# Designing a nanobody against the prolyl-tRNA editing protein ProX

The target is the prolyl-tRNA editing protein ProX from Bacillota.

Target sequence: MLSKQDIYDLLDKHGIIYAPYAHSAVYTMEEMDALPIPHKELVVKNLFLRDDRKKVYYLVTLPGHKTVSFKMLANRIPSRPLSFASEEKLQELLMLQKGHVTPFGLLNDARQTVVMVFDKSLQGQRVGIHPLENNATVFLALDDLITLLEEHGNPVILCNLDVPLL

Starting nanobody, numbered sequentially rather than by an antibody scheme: QLQLVESGGGLVQAGGSMRLSCAASGSISNFWMGWHRQAPGKQRELVAAILGGETDYDDSVKGRFTISRDNTKNTVYLQMNSLKVEDTAVYYCARFDEIFSEFDYWGQGTQVTVSS

Predicted starting complex, target first:
């Protein structure tokens, strides 16, 4: 099982610039908001979803101020109809404990089957994500994160997740 | 510290209907809210979830259960129709935290018992 230090070693090995911040373990958005760390507006949301046949699994990452429509997301990927995936599948496919969902979890996907979906507005931006452990937050360029995930072998999709106001 | 309080459970005969309520101590309008259930000897399972106009249902309850919300009352509802004995469980309301991709605040639960 990969650790926080394994993530830092991987980033260093690739020459990726990142800003790590150690902190107390956090379990809720309110605890995260109370941390005395900079750049909290860059911290992203994650959803672990599956199609209606339970065949294809998606990790969806979006800015903290956005919400996602499963119907619109399914149109835009495209995919079959989407639902929440189970905690059992999260542990089976990504070896993640509940409360530790992060794009870095795809590095545990030995079969490279989970599809990474990033909101297109994150392109060219830095993002704040947990390095597999909820006692740190790492800020890095999304493009560098995508490079790592594609080198691991997972499919990566950039998709407009905006929900129309009409 | 968000608090969730379920109500409306009880005993009902198969084929009957029941409505559960979940009152929140603070705003829930920007969060996925879910109803879970745990039957004796089974793992807790997500039954229905709602955010705004979006809903997600477990296959076992589609067409029979409806999740809804009233943001002015900070309340989430589960309307349960055509109840079956296998719907017997403790029903929990919970809030989904999208940063951690996990339900973080839970109610105490309300018992639903469906008799044949």
């Amino acid at each position: 099982m990969l650790s926080k230090q394994d993530i830092y070693d991987l980033l260093d090995k690739h020459g990726i610039i990142y800003a790590p911040y150690a902190h107390s373990a956090v379990y809720t958005m309110e605890e995260m908001d109370a941390l005395p760390i900079p750049h909290k507006e860059l911290v992203v949301k994650n959803l672990f979803l599956r199609d209606d046949r339970k065949k294809v699994y998606y990790l969806v990452t979006l800015p903290g101020h956005k919400t996602v429509s499963f119907k619109m997301l399914a149109n835009r990927i495209p995919s079959r109809p989407l639902s929440f995936a189970s905690e059992e599948k999260l542990q089976e496919l990504l070896m993640l404990q509940k409360g530790h969902v992060t794009p870095f979890g795809l590095l545990n996907d030995a079969r490279q089957t989970v599809v990474m979906v990033f909101d297109k507005s994150l392109q060219g931006q830095r993002v704040g994500i947990h390095p597999l452990e909820n006692n740190a937050t790492v800020f890095l360029a999304l493009d560098d994160l995508i490079t790592l995930l594609e080198e691991h072998g997972n499919p990566v999709i950039l998709c407009n997740l905006d929900v129309p106001l009409l | 510290q968000l608090q969730l309080v379920e109500s409306g459970g009880g005993l009902v005969q198969a084929g009957g209907s029941m409505r559960l309520s979940c009152a929140a101590s603070g705003s829930i309008s920007n969060f996925w809210m879910g109803w879970h259930r745990q039957a004796p000897g089974k793992q807790r399972e997500l039954v229905a979830a709602i955010l705004g106009g979006e809903t997600d249902y477990d296959d076992s309850v589609k067409g029979r259960f409806t999740i809804s919300r009233d943001n002015t009352k900070n309340t989430v509802y589960l309307q349960m129709n055509s109840l079956k004995v296998e719907d017997t469980a403790v029903y929990y309301c919970a809030r989904f935290d999208e940063i951690f991709s996990e339900f973080d605040y839970w109610g105490q639960g309300t018992q639903v018992t469906v008799s044949s």

All structures and effects described here come from computation, not from experiment.

## CDR3 and the surface around target Phe70 and Phe84

What happens when the binder takes Glu54 to Arg and Ser101 to Asp? Glu54, in CDR2, hydrogen-bonds to target Ser69 and the Phe70 backbone. Ser101, in CDR3, bonds to the backbone of target Asn46 and touches target Val101.

Result: The predicted effect is strongly negative, and the starting nanobody remains the working design. The variant cannot be placed reliably on the target, so its contacts offer no explanation.

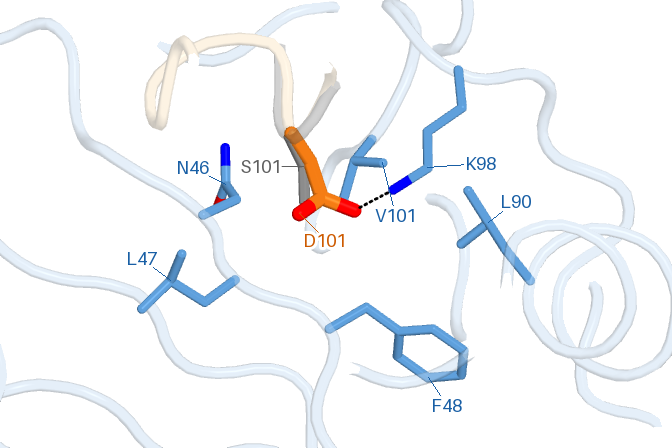
Ser101 to Asp near target Asn46, Phe48 and Val101, with the old side chain gray, the new one orange and target residues blue. These views use one predicted model apiece and draw its polar contacts as dashes; the discussion ignores those that don't recur across predictions.

What about Phe100 to Tyr with Glu102 to Asp, both in CDR3? Phe100 lies against target Val26, Tyr27, Thr28, Gly99 and His130. Glu102 touches target Lys98 and bonds to the Gly99 backbone.

Result: The pair has a negative predicted effect. Tyr100 keeps the packing and adds hydrogen bonds to target Gly99 and His130, but the shorter Asp102 loses its bond, which may outweigh those gains.

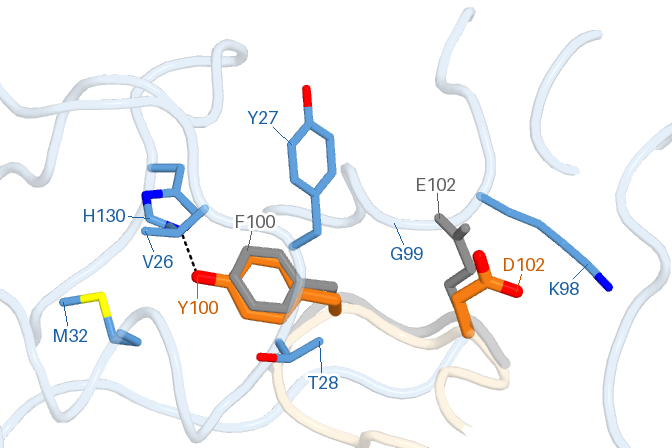
Phe100 to Tyr and Glu102 to Asp, with target Tyr27, Lys98, Gly99 and His130.

How do Trp32 to Met, Arg95 to Gly and Phe96 to Trp fare together? Trp32, in CDR1, rests on target Phe70 and Phe84. In CDR3, Arg95 forms a salt bridge with target Glu30, and Phe96 meets target Leu47 and Phe84.

Result: The predicted effect is large and negative, with no dependable binding geometry. Glycine cannot form the salt bridge, and the aromatic cluster may also be disturbed, but the causes cannot be separated.

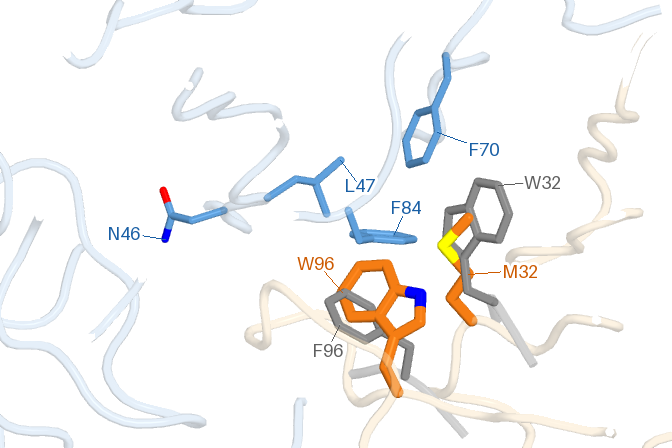
Phe96 to Trp and Trp32 to Met beside target Leu47, Phe70 and Phe84.

What follows from Glu54 to Met and Ser101 to Met? The original side chains supply hydrogen bonds, Glu54 to target Ser69 and Phe70, and Ser101 to target Asn46.

Result: Here the predicted effect is negative. Met54 touches target Val68 and Ser69, while Met101 extends its packing to target Leu47 and Phe48. The hydrogen bonds vanish, and nonpolar contact apparently does not repay their loss.

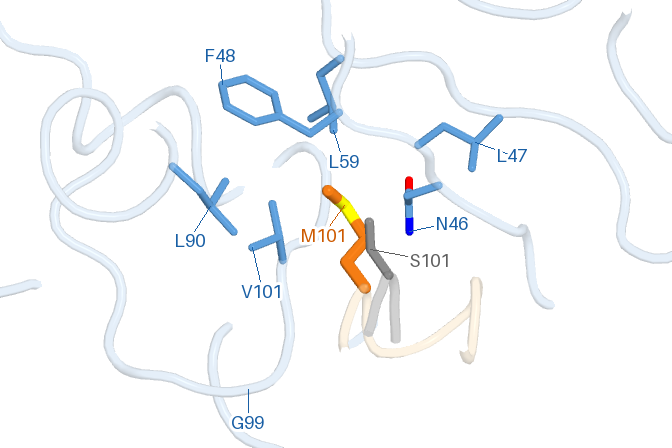
Ser101 to Met among target Asn46, Leu47, Phe48 and Val101.

What if the mutations are Asp56 to Ser, Phe96 to Ile and Phe100 to Ile? Asp56, in CDR2, hydrogen-bonds to target Ser83 and the Phe84 backbone. Phe96 contacts target Leu47 and Phe84, and Phe100 lies by target Tyr27 and His130.

Result: A strongly negative effect is predicted, and no trustworthy complex emerges. Shortening a hydrogen-bonding residue while removing two rings may strip away too much contact.

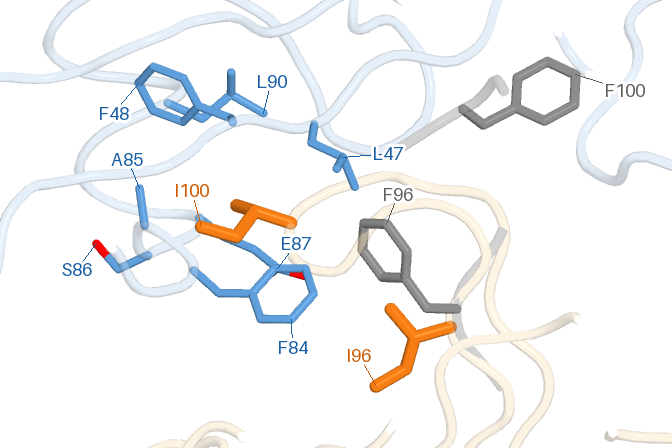
The variant with Phe100 to Ile and Phe96 to Ile, laid onto the earlier design's pose, with target Leu47, Phe48 and Phe84.

## CDR3 along the target's loops and strands

What does Phe100 to Asn do alone? The phenylalanine ring touches target Val26, Tyr27, Thr28, Gly99 and His130, all in loops.

Result: The predicted effect is positive, and this variant becomes the working design. Asn100 gives up the ring's packing and hydrogen-bonds to target His130. Tyr100 also bonds there, so the advantage may lie in being small as well as polar.

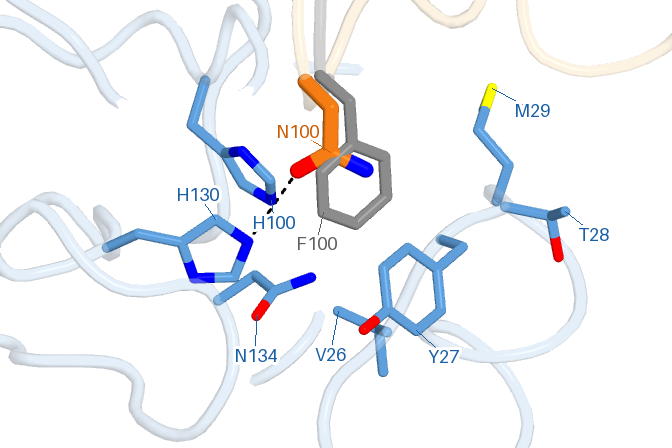
Phe100 to Asn near target Val26, Tyr27, Thr28 and His130.

How does the working design respond to Phe31 to Thr, Glu98 to Arg and Glu102 to Tyr? Phe31, in CDR1, touches target Met29. Glu98 lies against target Lys45 and Leu47 and pairs backbones with Asn46, while Glu102 only grazes target Lys98 and Gly99.

Result: The predicted effect is strongly negative. Tyr102 meets target Lys98, but Thr31 has no lasting contact and Asn100 loses its bond to target His130. Arg98 loses the backbone pairing and brings a positive charge beside target Lys45, which probably repels it.

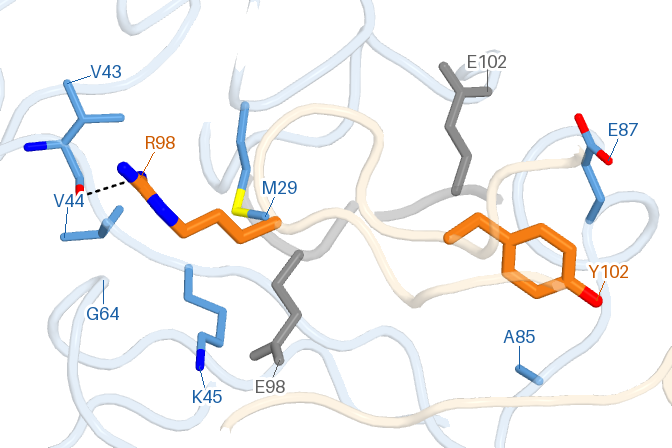
Glu98 to Arg and Glu102 to Tyr, with target Met29, Lys45 and Gly64.

What comes of Phe96 to Leu with Ser101 to Asn? Phe96 spans target Leu47 and Phe84, and Ser101 bonds to the backbone of target Asn46.

Result: Together they give a negative predicted effect. Leu96 keeps only target Phe84, a plausible cost. Asn101 touches target Leu47 and Val101 and moves the hydrogen bond to the Phe48 backbone.

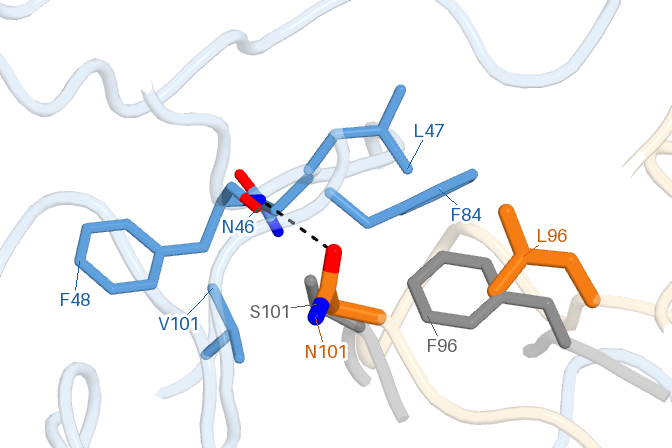
Ser101 to Asn and Phe96 to Leu beside target Leu47, Phe48 and Phe84.

And Phe96 to Leu by itself? This changes only the ring that contacts target Leu47 and Phe84.

Result: The predicted effect is again negative. Leucine still misses target Leu47, suggesting that the ring's reach matters. This mutation could account for the previous outcome without any harm from Asn101.

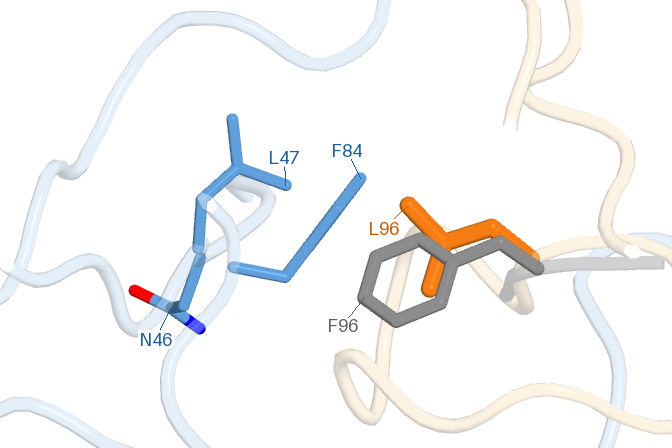
Phe96 to Leu with target Asn46, Leu47 and Phe84.

## Contacts across CDR1, CDR2 and CDR3

What does Glu54 to Arg do on its own? Glu54 sits against target Ser69 and Phe70 and hydrogen-bonds to both.

Result: Its predicted effect is negative. Arg54 trades those bonds for one to target Thr67, so the site probably prefers a hydrogen-bond acceptor. The milder loss than in the first variant hints that Asp101 is also harmful, though the backgrounds differ.

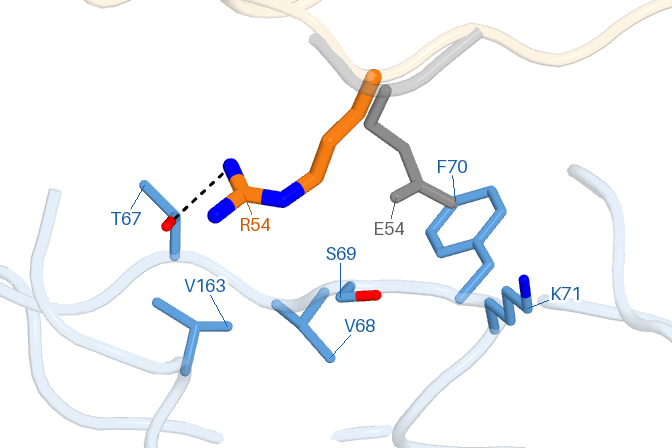
Glu54 to Arg near target Thr67, Ser69 and Phe70.

What happens with Phe31 to Tyr, Ser101 to Gly and Phe103 to Trp? Phe31 touches target Met29, Ser101 bonds to target Asn46, and Phe103, in CDR3, has no consistent partner on the target.

Result: A positive effect is predicted, and all three enter the working design. Tyr31 stays on target Met29, Gly101 makes little contact, and Trp103 reaches target Phe84. The larger ring may supply the gain, but no variant isolates it.

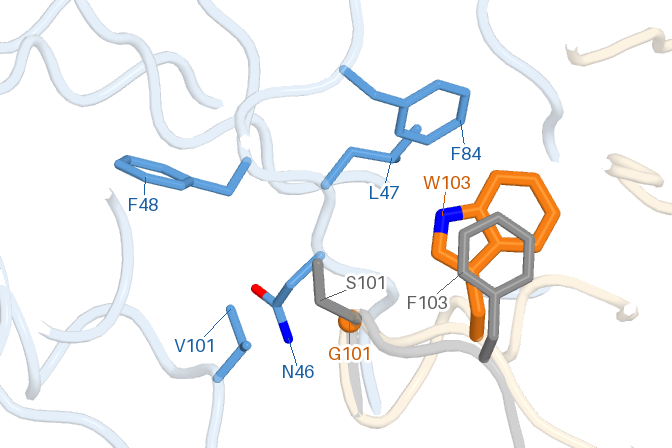
Ser101 to Gly and Phe103 to Trp, with target Asn46, Phe84 and Val101.

How about Leu51 to Tyr and Ile99 to Leu? Leu51, in CDR2, touches target Thr67. Ile99, in CDR3, contacts target Met29, Met32 and Val43, and its backbone bonds to Asn46.

Result: This variant's predicted effect is negative. Tyr51 stays on target Thr67, and Leu99 exchanges target Val43 for Thr28. Binder Tyr31 and Asp97 stop packing against target Met29, but new hydrogen bonds appear too, so the contacts give no clear reason.

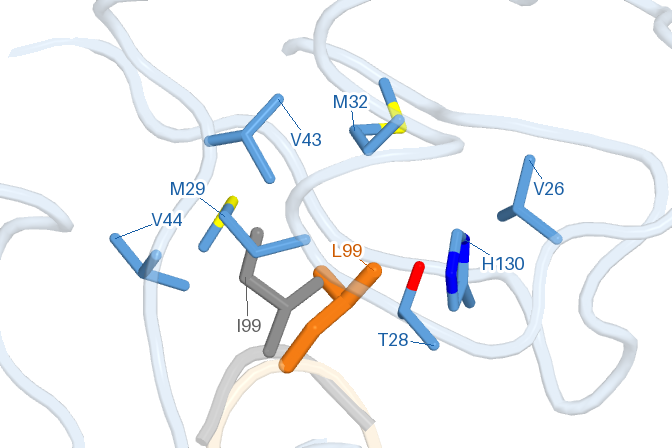
Ile99 to Leu among target Thr28, Met29, Met32 and Val43.

What do Trp32 to Ile, Glu54 to Leu and Asp97 to Ala bring? Trp32 rests on target Phe70 and Phe84, and Glu54 bonds to target Ser69 and the backbone of Phe70 and Lys71. Asp97, in CDR3, touches target Thr28 and bonds to the Met29 backbone.

Result: The predicted effect is sharply negative, leaving the binder's placement uncertain. None of the new side chains can hydrogen-bond and a large ring is gone, so several anchors probably fail together.

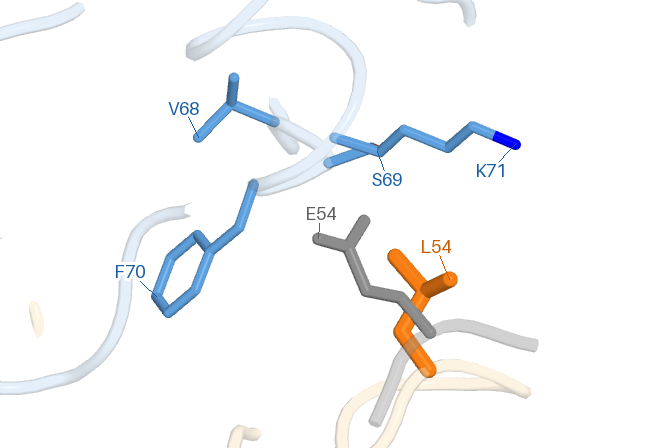
Glu54 to Leu beside target Ser69, Phe70 and Lys71.

What follows from Gly101 to Asn and Asp104 to Val, both in CDR3? Gly101 only brushes target Asn46 and Val101, and Asp104 hardly reaches target Tyr27 and Thr28.

Result: The predicted effect is positive, and both join the working design. Asn101 settles against target Leu47, Phe48 and Val101 and bonds to the Phe48 backbone, while Val104 rests on target Thr28. Either closer fit could explain the gain. Meanwhile, binder Tyr31 leaves target Met29 and bonds to Glu30.

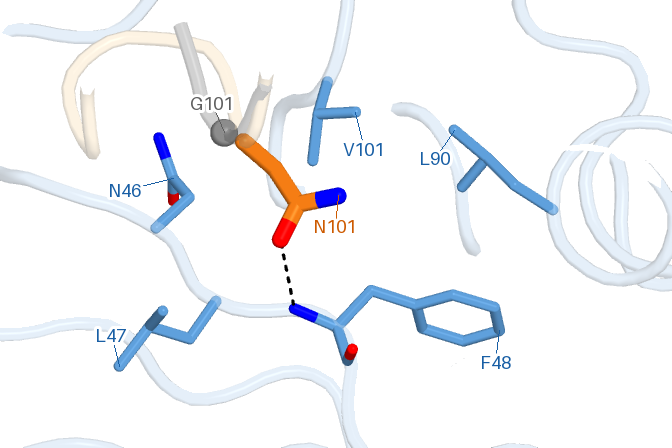
Gly101 to Asn with target Leu47, Phe48 and Val101.

How do Asp56 to Leu and Ile99 to His fare? Asp56 bonds to target Ser83 and the Phe84 backbone. Ile99 touches target Thr28 and Met29, with its backbone bonded to Asn46.

Result: A negative effect is predicted. Leu56 contacts target Phe70 and Phe84 without hydrogen bonds, and His99 bonds to target His130 but no longer to Asn46. The lost bonds may be worth more than their replacements.

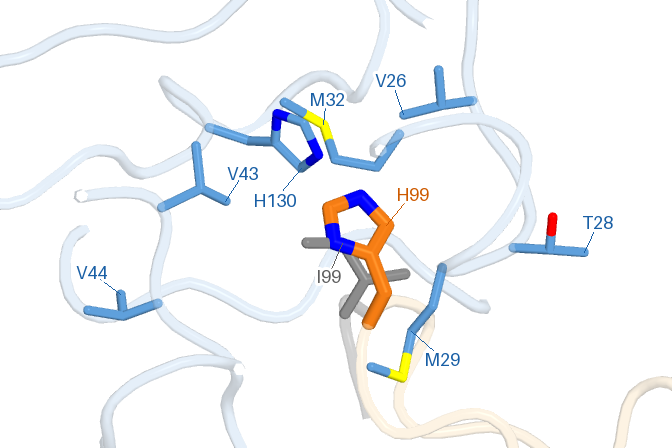
Ile99 to His near target Met29, Met32 and His130.

## The whole interface

The best design carries Phe31 to Tyr, Phe100 to Asn, Ser101 to Asn (by way of Gly), Phe103 to Trp and Asp104 to Val. Relative to the start, their combined predicted effect is strongly positive, and the interface is modelled with confidence.

Final sequence: QLQLVESGGGLVQAGGSMRLSCAASGSISNYWMGWHRQAPGKQRELVAAILGGETDYDDSVKGRFTISRDNTKNTVYLQMNSLKVEDTAVYYCARFDEINNEWVYWGQGTQVTVSS

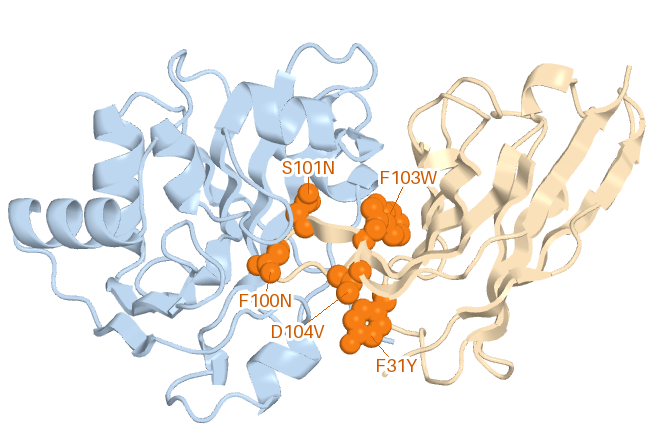
The final complex, with the target pale blue, the binder pale orange and side chains that differ from the start as orange spheres.

The predictions favor an aromatic cluster around target Phe84, formed by binder Trp32, Phe96 and Trp103 and flanked by Leu46 and Ala49. Nearby, they favor hydrogen-bond acceptors at binder Glu54 and Asp56. Of these residues, only Phe96 and Glu54 are tested singly.

In CDR3, the favored design has small polar side chains at Asn100 and Asn101, which bond to target His130 and backbone groups, and a compact nonpolar Val104 against target Thr28. It keeps Asp97 and Ile99 by target Met29, along with salt bridges from Arg95 to target Glu30 and from Glu98 to target Lys45.

The predictions argue against leucine at binder position 96 and arginine at 54. On the weaker evidence of combined mutations, they also discourage a positive charge at 98, aspartate at 101, smaller side chains at 32, and nonpolar replacements for the hydrogen-bonding acids at 54, 56 and 97.